# Designing a minibinder against mRNA interferase

Target, mRNA interferase: MSKTIKQIPKRGEIWLVDYNYKPKKGKERDLEIESYIKKIRPSVVVSNDAQNEYDEEIIVVPLSSRGLEIIRPHELLIKKNKENGLDDDSKILFNRLRNIEKDTRLGDERIGVVSKEITKEVKEKLKLVLDLED

Starting minibinder: MSREERREALVDAYLDKMRRAAANFVPVPGEERQMRLDMKLLLKEARRKVRRDPDATPAEVDRLADRVAARAGELMRDGVRRLARRRQ

Folding the sequences together gives this model.
């Protein structure tokens, strides 16, 4: 249902995000954007809910189902369950935090929500990666 | 468990995380940088968690931080030795 009312993303929700999308401006800018993540991936919304509702862009952190043998300090293991809607156990890649445009990259509805326990760990990982104080 | 025992267990958990991270170290230039990053992040995370304890004295924080930093240095030196052996 294109152009219908999209669900509004909220902090802690998991959504499919299209990292392959190419804006129709400037070839060189498009190539630069593509160098990191080139597919549709589940991602955790980490921006505040005022921004999530009213801004054109939100801040997300992508997930990967690969490389689960090694969880690095800026990564967080998240196991699939009914509430989060993940198809596979995954790790959250906090070094890949990114702003995205809702209208062009965000799916139409959330696929799930992370637990309160995961929400606390997300907060700690963001503090670690962004060097924030308590 | 006492608060002191909890702090020691926290530090021990981070020492174990560092040991496991070092075990995954492949001694090539890019992997050495990643290992250094991971050790620095683990040390930073451990320090933040110890400092949150309102009963931890500055001396306790320093002692625990020194233990973690010393272990990180040891693991890095072991990784460099593995890299040198591979270059033979």
């Amino acid at each position: 249902m294109s152009k219908t009312i999209k669900q509004i993303p909220k902090r802690g929700e998991i959504w499919l995000v299209d990292y392959n999308y190419k804006p129709k401006k400037g070839k060189e800018r498009d190539l630069e954007i593509e160098s990191y993540i080139k597919k549709i991936r589940p991602s955790v919304v980490v921006s505040n809910d005022a921004q999530n509702e009213y801004d054109e862009e939100i801040i997300v952190v992508p997930l990967s189902s690969r490389g689960l043998e090694i969880i690095r300090p800026h990564e967080l293991l998240i196991k699939k369950n009914k509430e989060n809607g993940l198809d596979d156990d995954s790790k959250i890649l906090f070094n890949r935090l990114r702003n995205i445009e809702k209208d062009t990259r965000l799916g139409d509805e959330r696929i799930g929500v992370v637990s309160k326990e995961i929400t606390k760990e997300v907060k700690e990982k963001l503090k670690l990666v962004l060097d924030l104080e308590d | 468990m006492s608060r002191e025992e909890r702090r020691e267990a926290l530090v021990d958990a981070y020492l174990d995380k560092m040991r496991r991270a070092a075990a995954n170290f492949v001694p090539v230039p890019g992997e050495e940088r990643q290992m250094r990053l991971d050790m620095k992040l683990l040390l930073k995370e451990a320090r933040r968690k110890v400092r949150r304890d309102p009963d931890a004295t500055p001396a306790e924080v320093d002692r625990l931080a020194d233990r973690v930093a010393a272990r990180a240095g040891e693991l890095m030196r072991d990784g460099v030795r593995r890299l040198a052996r591979r270059r033979q």

Every structure and effect reported here comes from computation rather than measurement.

## N24H and E31R

What happens with histidine at position 24 in the binder's first helix and arginine at position 31 in the following loop?

Result: The pair is predicted to boost binding. His24 rests on target Ile70, as Asn24 did, and binder Phe25 now joins it. Position 31 has no steady contact before or after, but neither replacement is tested alone. This variant becomes the template, the best design so far, on which the next is built.

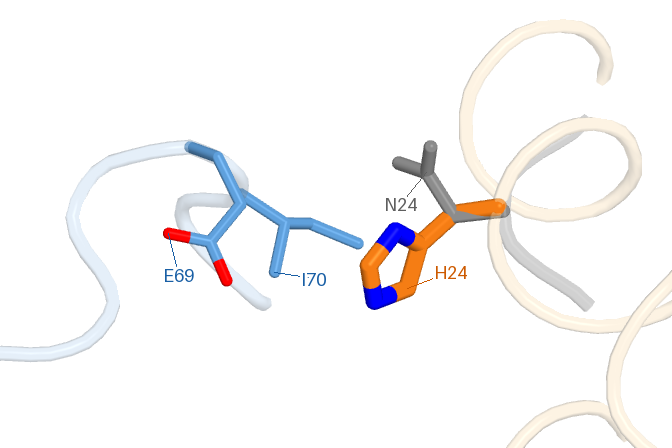
N24H near target Glu69 and Ile70, with the old side chain gray, the new one orange and target residues blue. These views use one predicted model apiece and draw its polar contacts as dashes; the text goes by what most predictions agree on, which may be fewer bonds.

## H24D and R52S

How does the template respond to aspartate at 24 and serine at 52, in the second helix?

Result: This variant is predicted to bind worse and is set aside. No reliable pose emerges. Serine cannot reproduce Arg52's salt bridges to target Glu124 and Asp134, and aspartate may suit the nonpolar target Ile70 poorly; either could be responsible.

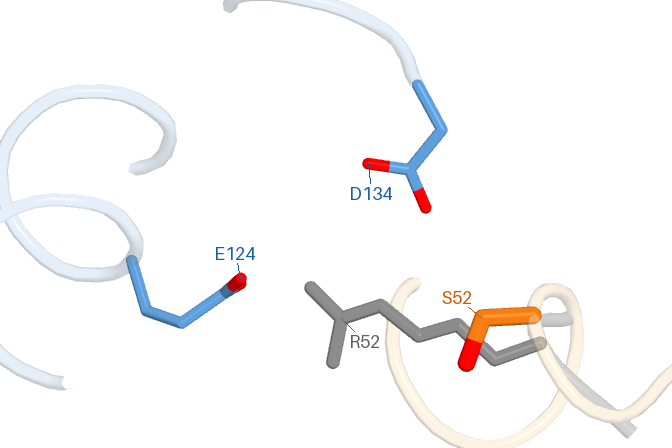
R52S with target Glu124 and Asp134.

## H24I

What about isoleucine at binder position 24?

Result: The replacement is computed to be unfavorable, so His24 stays. Hydrophobicity alone is apparently insufficient beside target Ile70. A flat ring may fit better than a branched chain, though the modelled pose is too uncertain to tell.

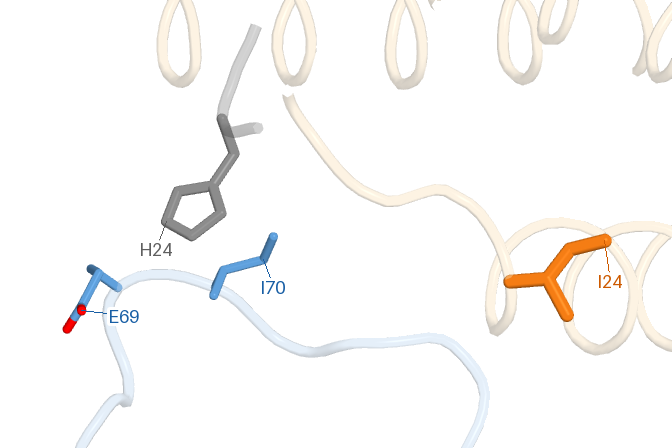
H24I laid onto the template's pose, near target Glu69 and Ile70.

## Q34K and L42F

How do lysine at 34 and phenylalanine at 42 fare in the second helix?

Result: Together they are predicted to diminish binding sharply and are dropped. In the template, Gln34 lies against target Arg72 and Leu42 against target Pro73. The variant has no dependable pose; lysine may repel the arginine, or phenylalanine may crowd the proline.

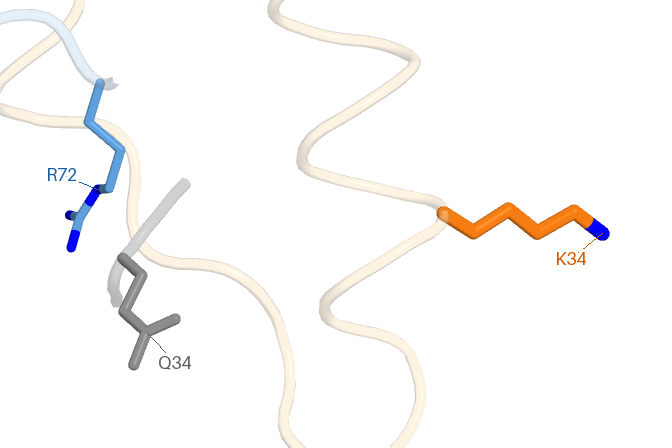
Q34K laid onto the template's pose, beside target Arg72.

## H24L and R48Q

What follows from leucine at 24 with glutamine at 48, in the second helix?

Result: The combination is predicted to be neutral, and the template stands. The binder shifts: Leu24 and Phe25 leave target Ile70, and Gln48 only grazes the target, giving up Arg48's salt bridges to Glu124 and Asp134. Binder Arg52 also loses Asp134. In possible compensation, binder Leu75 and Asp78 meet Ile70, and binder Arg82 pairs with target Glu69.

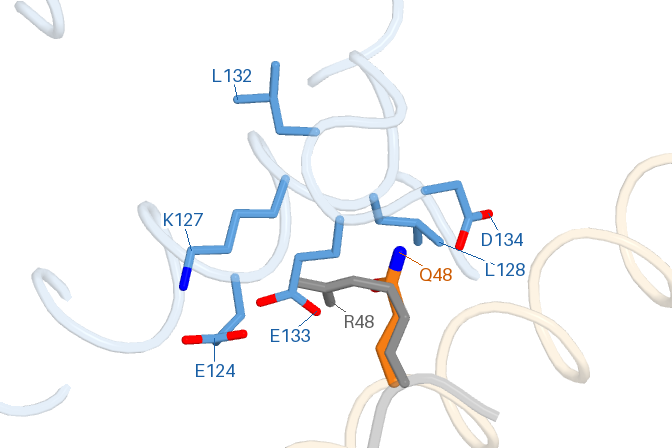
R48Q with target Glu124, Lys127, Leu128 and Leu132 through Asp134.

## F25M and R48E

What if binder Phe25 becomes methionine and Arg48 becomes glutamate?

Result: Binding is predicted to diminish, so neither is kept. The pose is unresolved. Methionine removes a ring that lay against target Ile70 and Arg72, while glutamate brings negative charge toward target Glu124 and Asp134. Both are plausible costs.

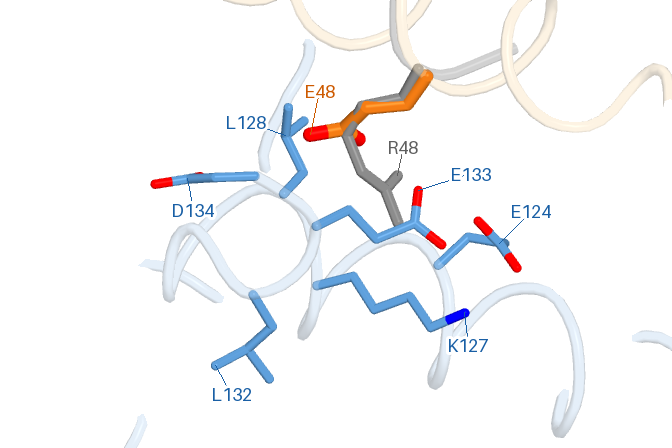
R48E with target Glu124, Lys127, Leu128 and Leu132 through Asp134.

## L42E

What does glutamate do at binder position 42?

Result: It is predicted to be strongly deleterious, and Leu42 remains. Leucine covers the nonpolar ring of target Pro73, where a carboxylate would probably shed water without finding a charged partner. No convincing pose is found.

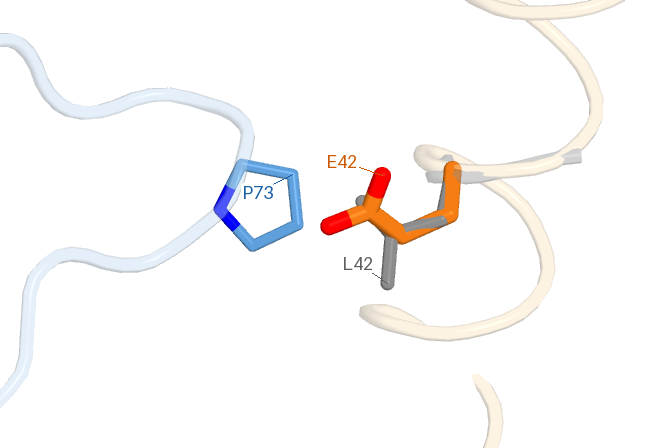
L42E beside target Pro73.

## F25W

How does tryptophan compare with phenylalanine at binder position 25?

Result: Predicted binding is essentially unchanged, and the template keeps Phe25. Both rings contact target Ile70 and Arg72, while binder Glu45 loses its contact with target Leu128. The larger ring seems tolerated without adding anything.

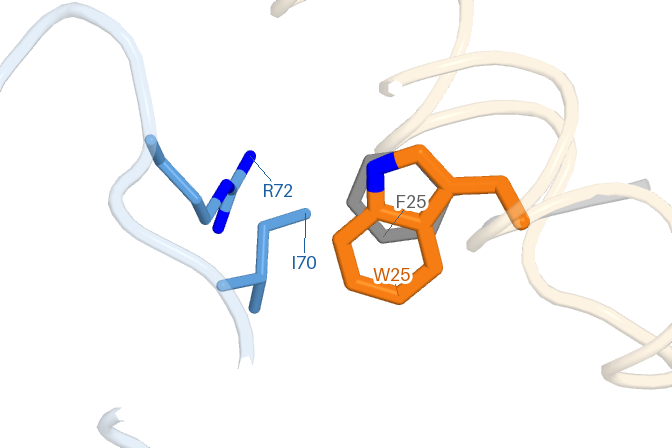
F25W with target Ile70 and Arg72.

## K44Y

What is the effect of tyrosine at 44, in the second helix?

Result: The variant is predicted to bind far worse and is discarded. Lys44 does two jobs, laying its hydrocarbon stem on target Leu128 and pairing its charged tip with target Asp131. Tyrosine cannot form that salt bridge, which may explain why no clear pose appears.

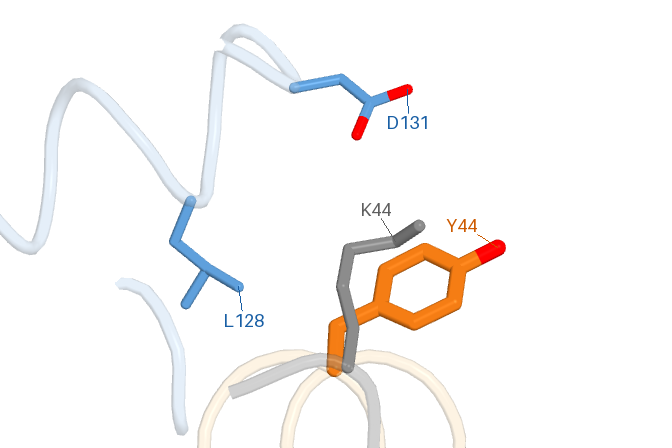
K44Y with target Leu128 and Asp131.

## H24E

How does glutamate fare at binder position 24?

Result: This replacement is computed to be unfavorable, leaving His24 in place. The pose is uncertain, but an acid is plausibly a poor partner for target Ile70, especially with target Glu69 nearby.

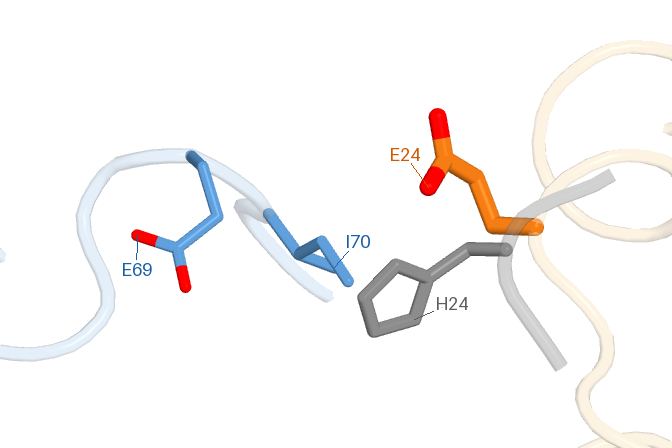
H24E near target Glu69 and Ile70.

## Q34D

What happens when binder Gln34 becomes aspartate?

Result: The replacement is predicted to be beneficial and enters the template. Asp34 keeps glutamine's contact with target Arg72 and adds a salt bridge to it. Charge complementarity is the likely reason, consistent with the earlier loss in the variant carrying Lys34.

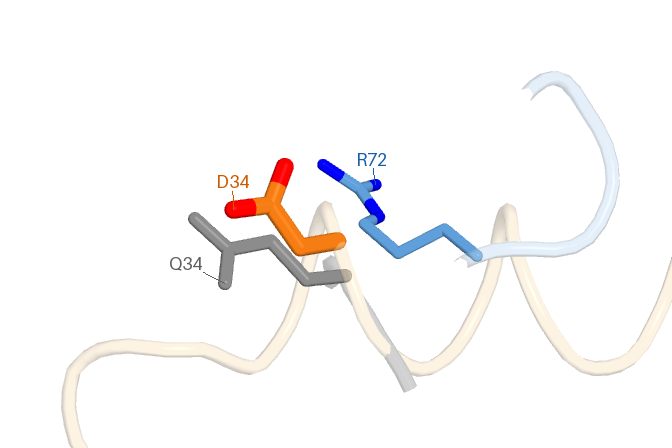
Q34D beside target Arg72.

## P29G

What does glycine do at 29, in the loop between the binder's first two helices?

Result: It is predicted to diminish binding, so Pro29 stays. Neither residue steadily touches the target, yet binder Arg48 loses its salt bridge to target Glu124, and binder Arg52 no longer packs against target Asp134. A more flexible loop might position the second helix less well.

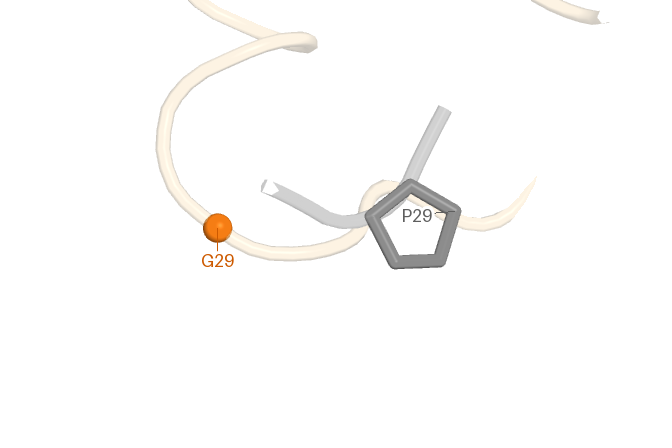
P29G, with the old binder laid onto the new pose.

## E45Q

What if Glu45, in the binder's second helix, becomes glutamine?

Result: The variant is computed to be highly unfavorable and is not kept. Glu45 pairs with target Lys125 and leans on target Leu128. Glutamine is similar in size but uncharged, so the missing salt bridge probably matters, although no trustworthy pose confirms this.

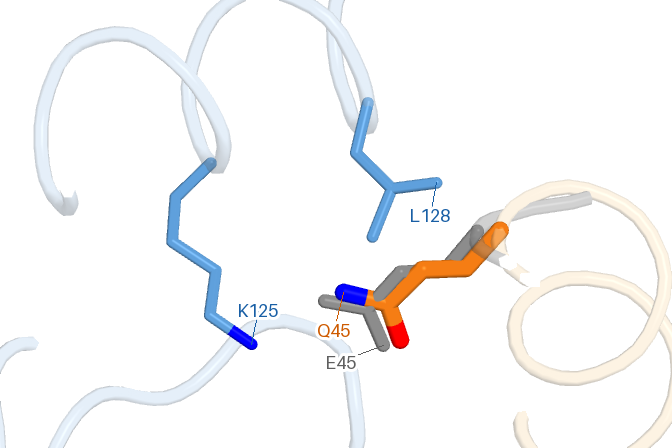
E45Q with target Lys125 and Leu128.

## A46L and R71K

How do leucine at 46 in the second helix and lysine at 71 in the third affect the design?

Result: The pair is predicted to boost binding and is carried forward. Position 46 has no steady target contact either way, and Lys71 loses the hydrogen bond from binder Arg71 to the backbone of target Ile71. The contacts do not explain the gain.

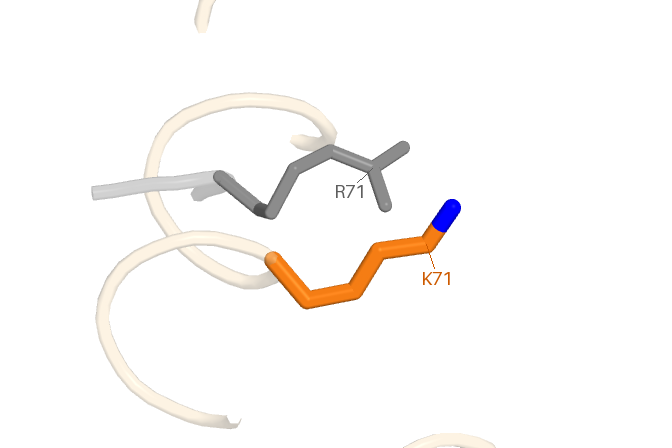
R71K, with the old binder laid onto the new pose.

## R48M

What does methionine do at binder position 48?

Result: This variant is predicted to bind better and becomes the template. Arg48 formed salt bridges with target Glu124 and Asp134 and a hydrogen bond to the Leu132 backbone, but sat close to the positive Lys127. Met48 gives up those bonds and nestles against Lys127 and Leu128, while binder Arg52 switches from Asp134 to Glu133 and nears Lys127. Flexible nonpolar packing, with less repulsion at 48, may outweigh the lost bonds.

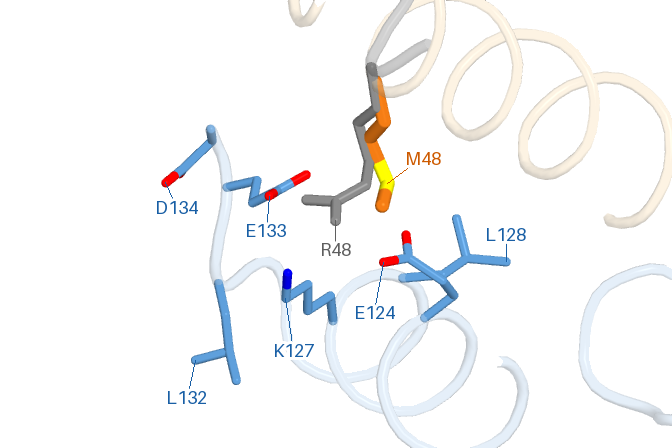
R48M with target Glu124, Lys127, Leu128 and Leu132 through Asp134.

## R7F

What about phenylalanine at 7, early in the first helix?

Result: The replacement is predicted to be neutral and is not adopted. Neither side chain makes steady contact with the target, which probably explains the indifference.

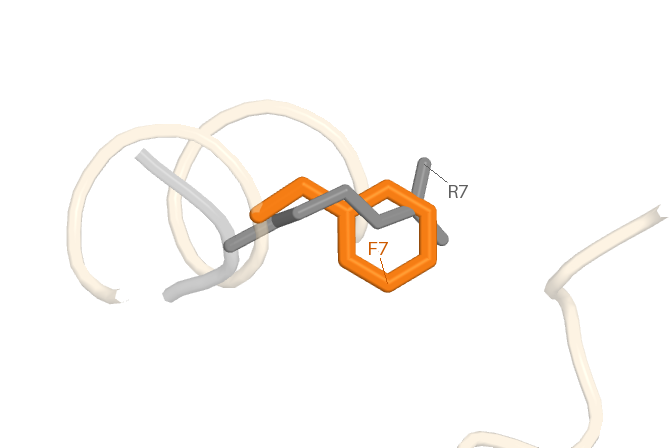
R7F in the binder.

## R3P, R20A and A21I

What comes of placing proline at 3, alanine at 20 and isoleucine at 21 in the first helix?

Result: The set is predicted to be beneficial, and all three join the template. Ala21 only brushed target Ile70, whereas Ile21 packs against both Ile70 and Arg72, as binder Phe25 leaves Ile70. Ala20 newly grazes Ile70, and position 3 still has no steady contact. Fuller packing at 21 is a plausible cause, but no variant isolates it.

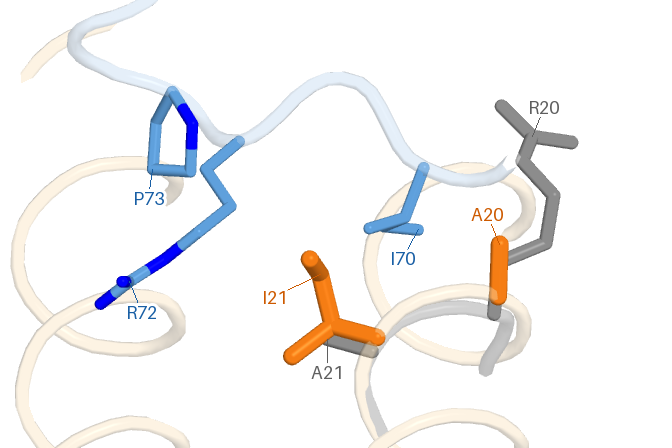
A21I and R20A with target Ile70, Arg72 and Pro73.

## I21L and R51I

How does the template respond to leucine at 21 and isoleucine at 51, in the second helix?

Result: Binding is predicted to diminish greatly, and both are dropped. Leu21 loses target Ile70 and Arg72, and Ile51 loses Arg51's light touch on target Asp134. The binder shifts, pulling His24 from Ile70, Phe25 from Arg72 and Arg52 from Glu133. New contacts from binder Lys71 and Leu75 apparently cannot compensate, and binder Asp78 approaches the like-charged target Glu69. Either replacement could drive the shift.

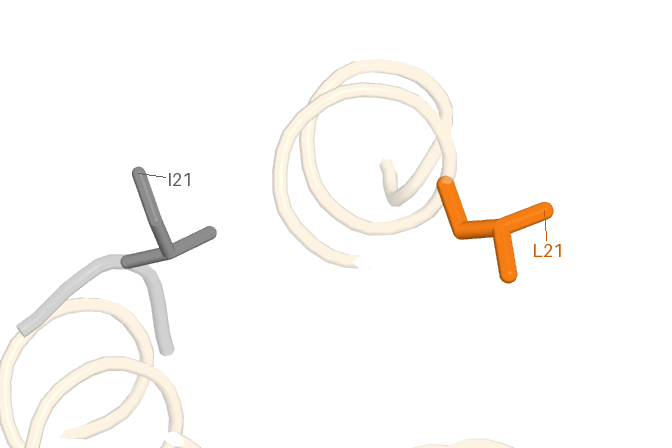
I21L, with the old binder laid onto the new pose.

## F25Q, D34Y and M48Y

What happens with glutamine at binder position 25 and tyrosines at 34 and 48?

Result: The variant is predicted to bind far worse, so the template stands. Gln25 loses target Arg72, and Tyr34 only skims it, without Asp34's salt bridge. Tyr48 trades target Lys127 for Glu133, keeps Leu128 and hydrogen-bonds to Asp131, while binder Arg51 pairs with target Asp134. The loosened hold on Arg72 may dominate, though the three effects cannot be separated.

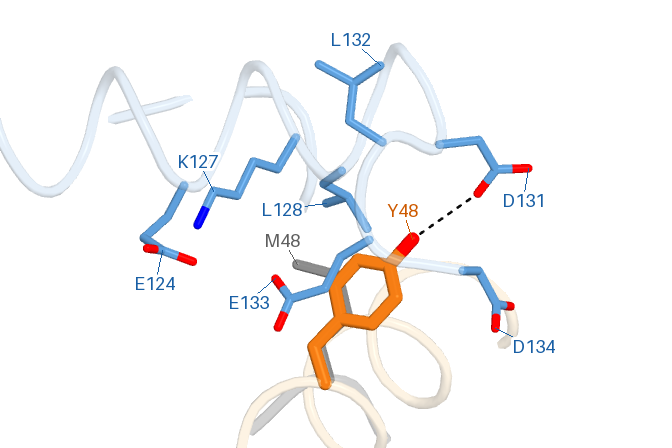
M48Y with target Glu124, Lys127, Leu128 and Asp131 through Asp134.

## What the target wants

The best design carries R3P, R20A, A21I, N24H, E31R, Q34D, A46L, R48M and R71K. It is predicted to bind far better than the start, with a confidently modelled interface.

Final sequence: MSPEERREALVDAYLDKMRAIAAHFVPVPGRERDMRLDMKLLLKELRMKVRRDPDATPAEVDRLADRVAAKAGELMRDGVRRLARRRQ

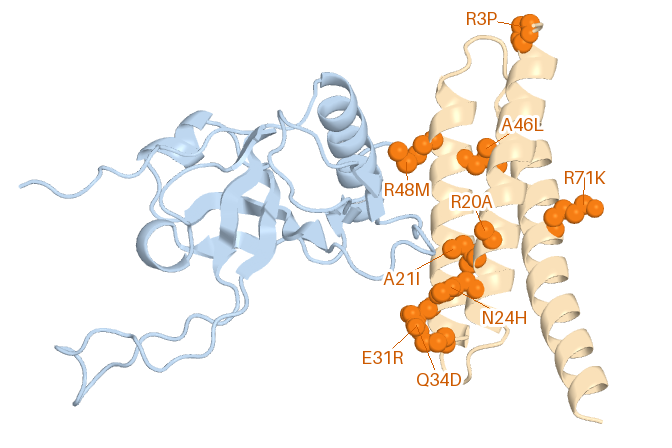
The final complex, with the target pale blue, the binder pale orange and side chains that differ from the start as orange spheres.

Along the target loop from Ile70 to His74, the predictions favor close packing plus negative charge. Binder Ile21 and His24 cover Ile70, while Ile21 and an aromatic residue at 25 lie against Arg72. Binder Asp34 and Asp38 form salt bridges with Arg72, and Leu41 and Leu42 cover Pro73.

Around target Leu128, they favor long side chains with matched charges: binder Lys44 for Asp131, Glu45 for Lys125, and Arg52 for Glu124 and Glu133. At 48 they prefer nonpolar methionine against Lys127 and Leu128.

The predictions argue against glutamate or isoleucine at binder position 24, glycine at 29, an acid at 42, and removing the charge at 44 or 45. Lysine or tyrosine at 34 and leucine at 21 are also suspect, though each appears only alongside other replacements.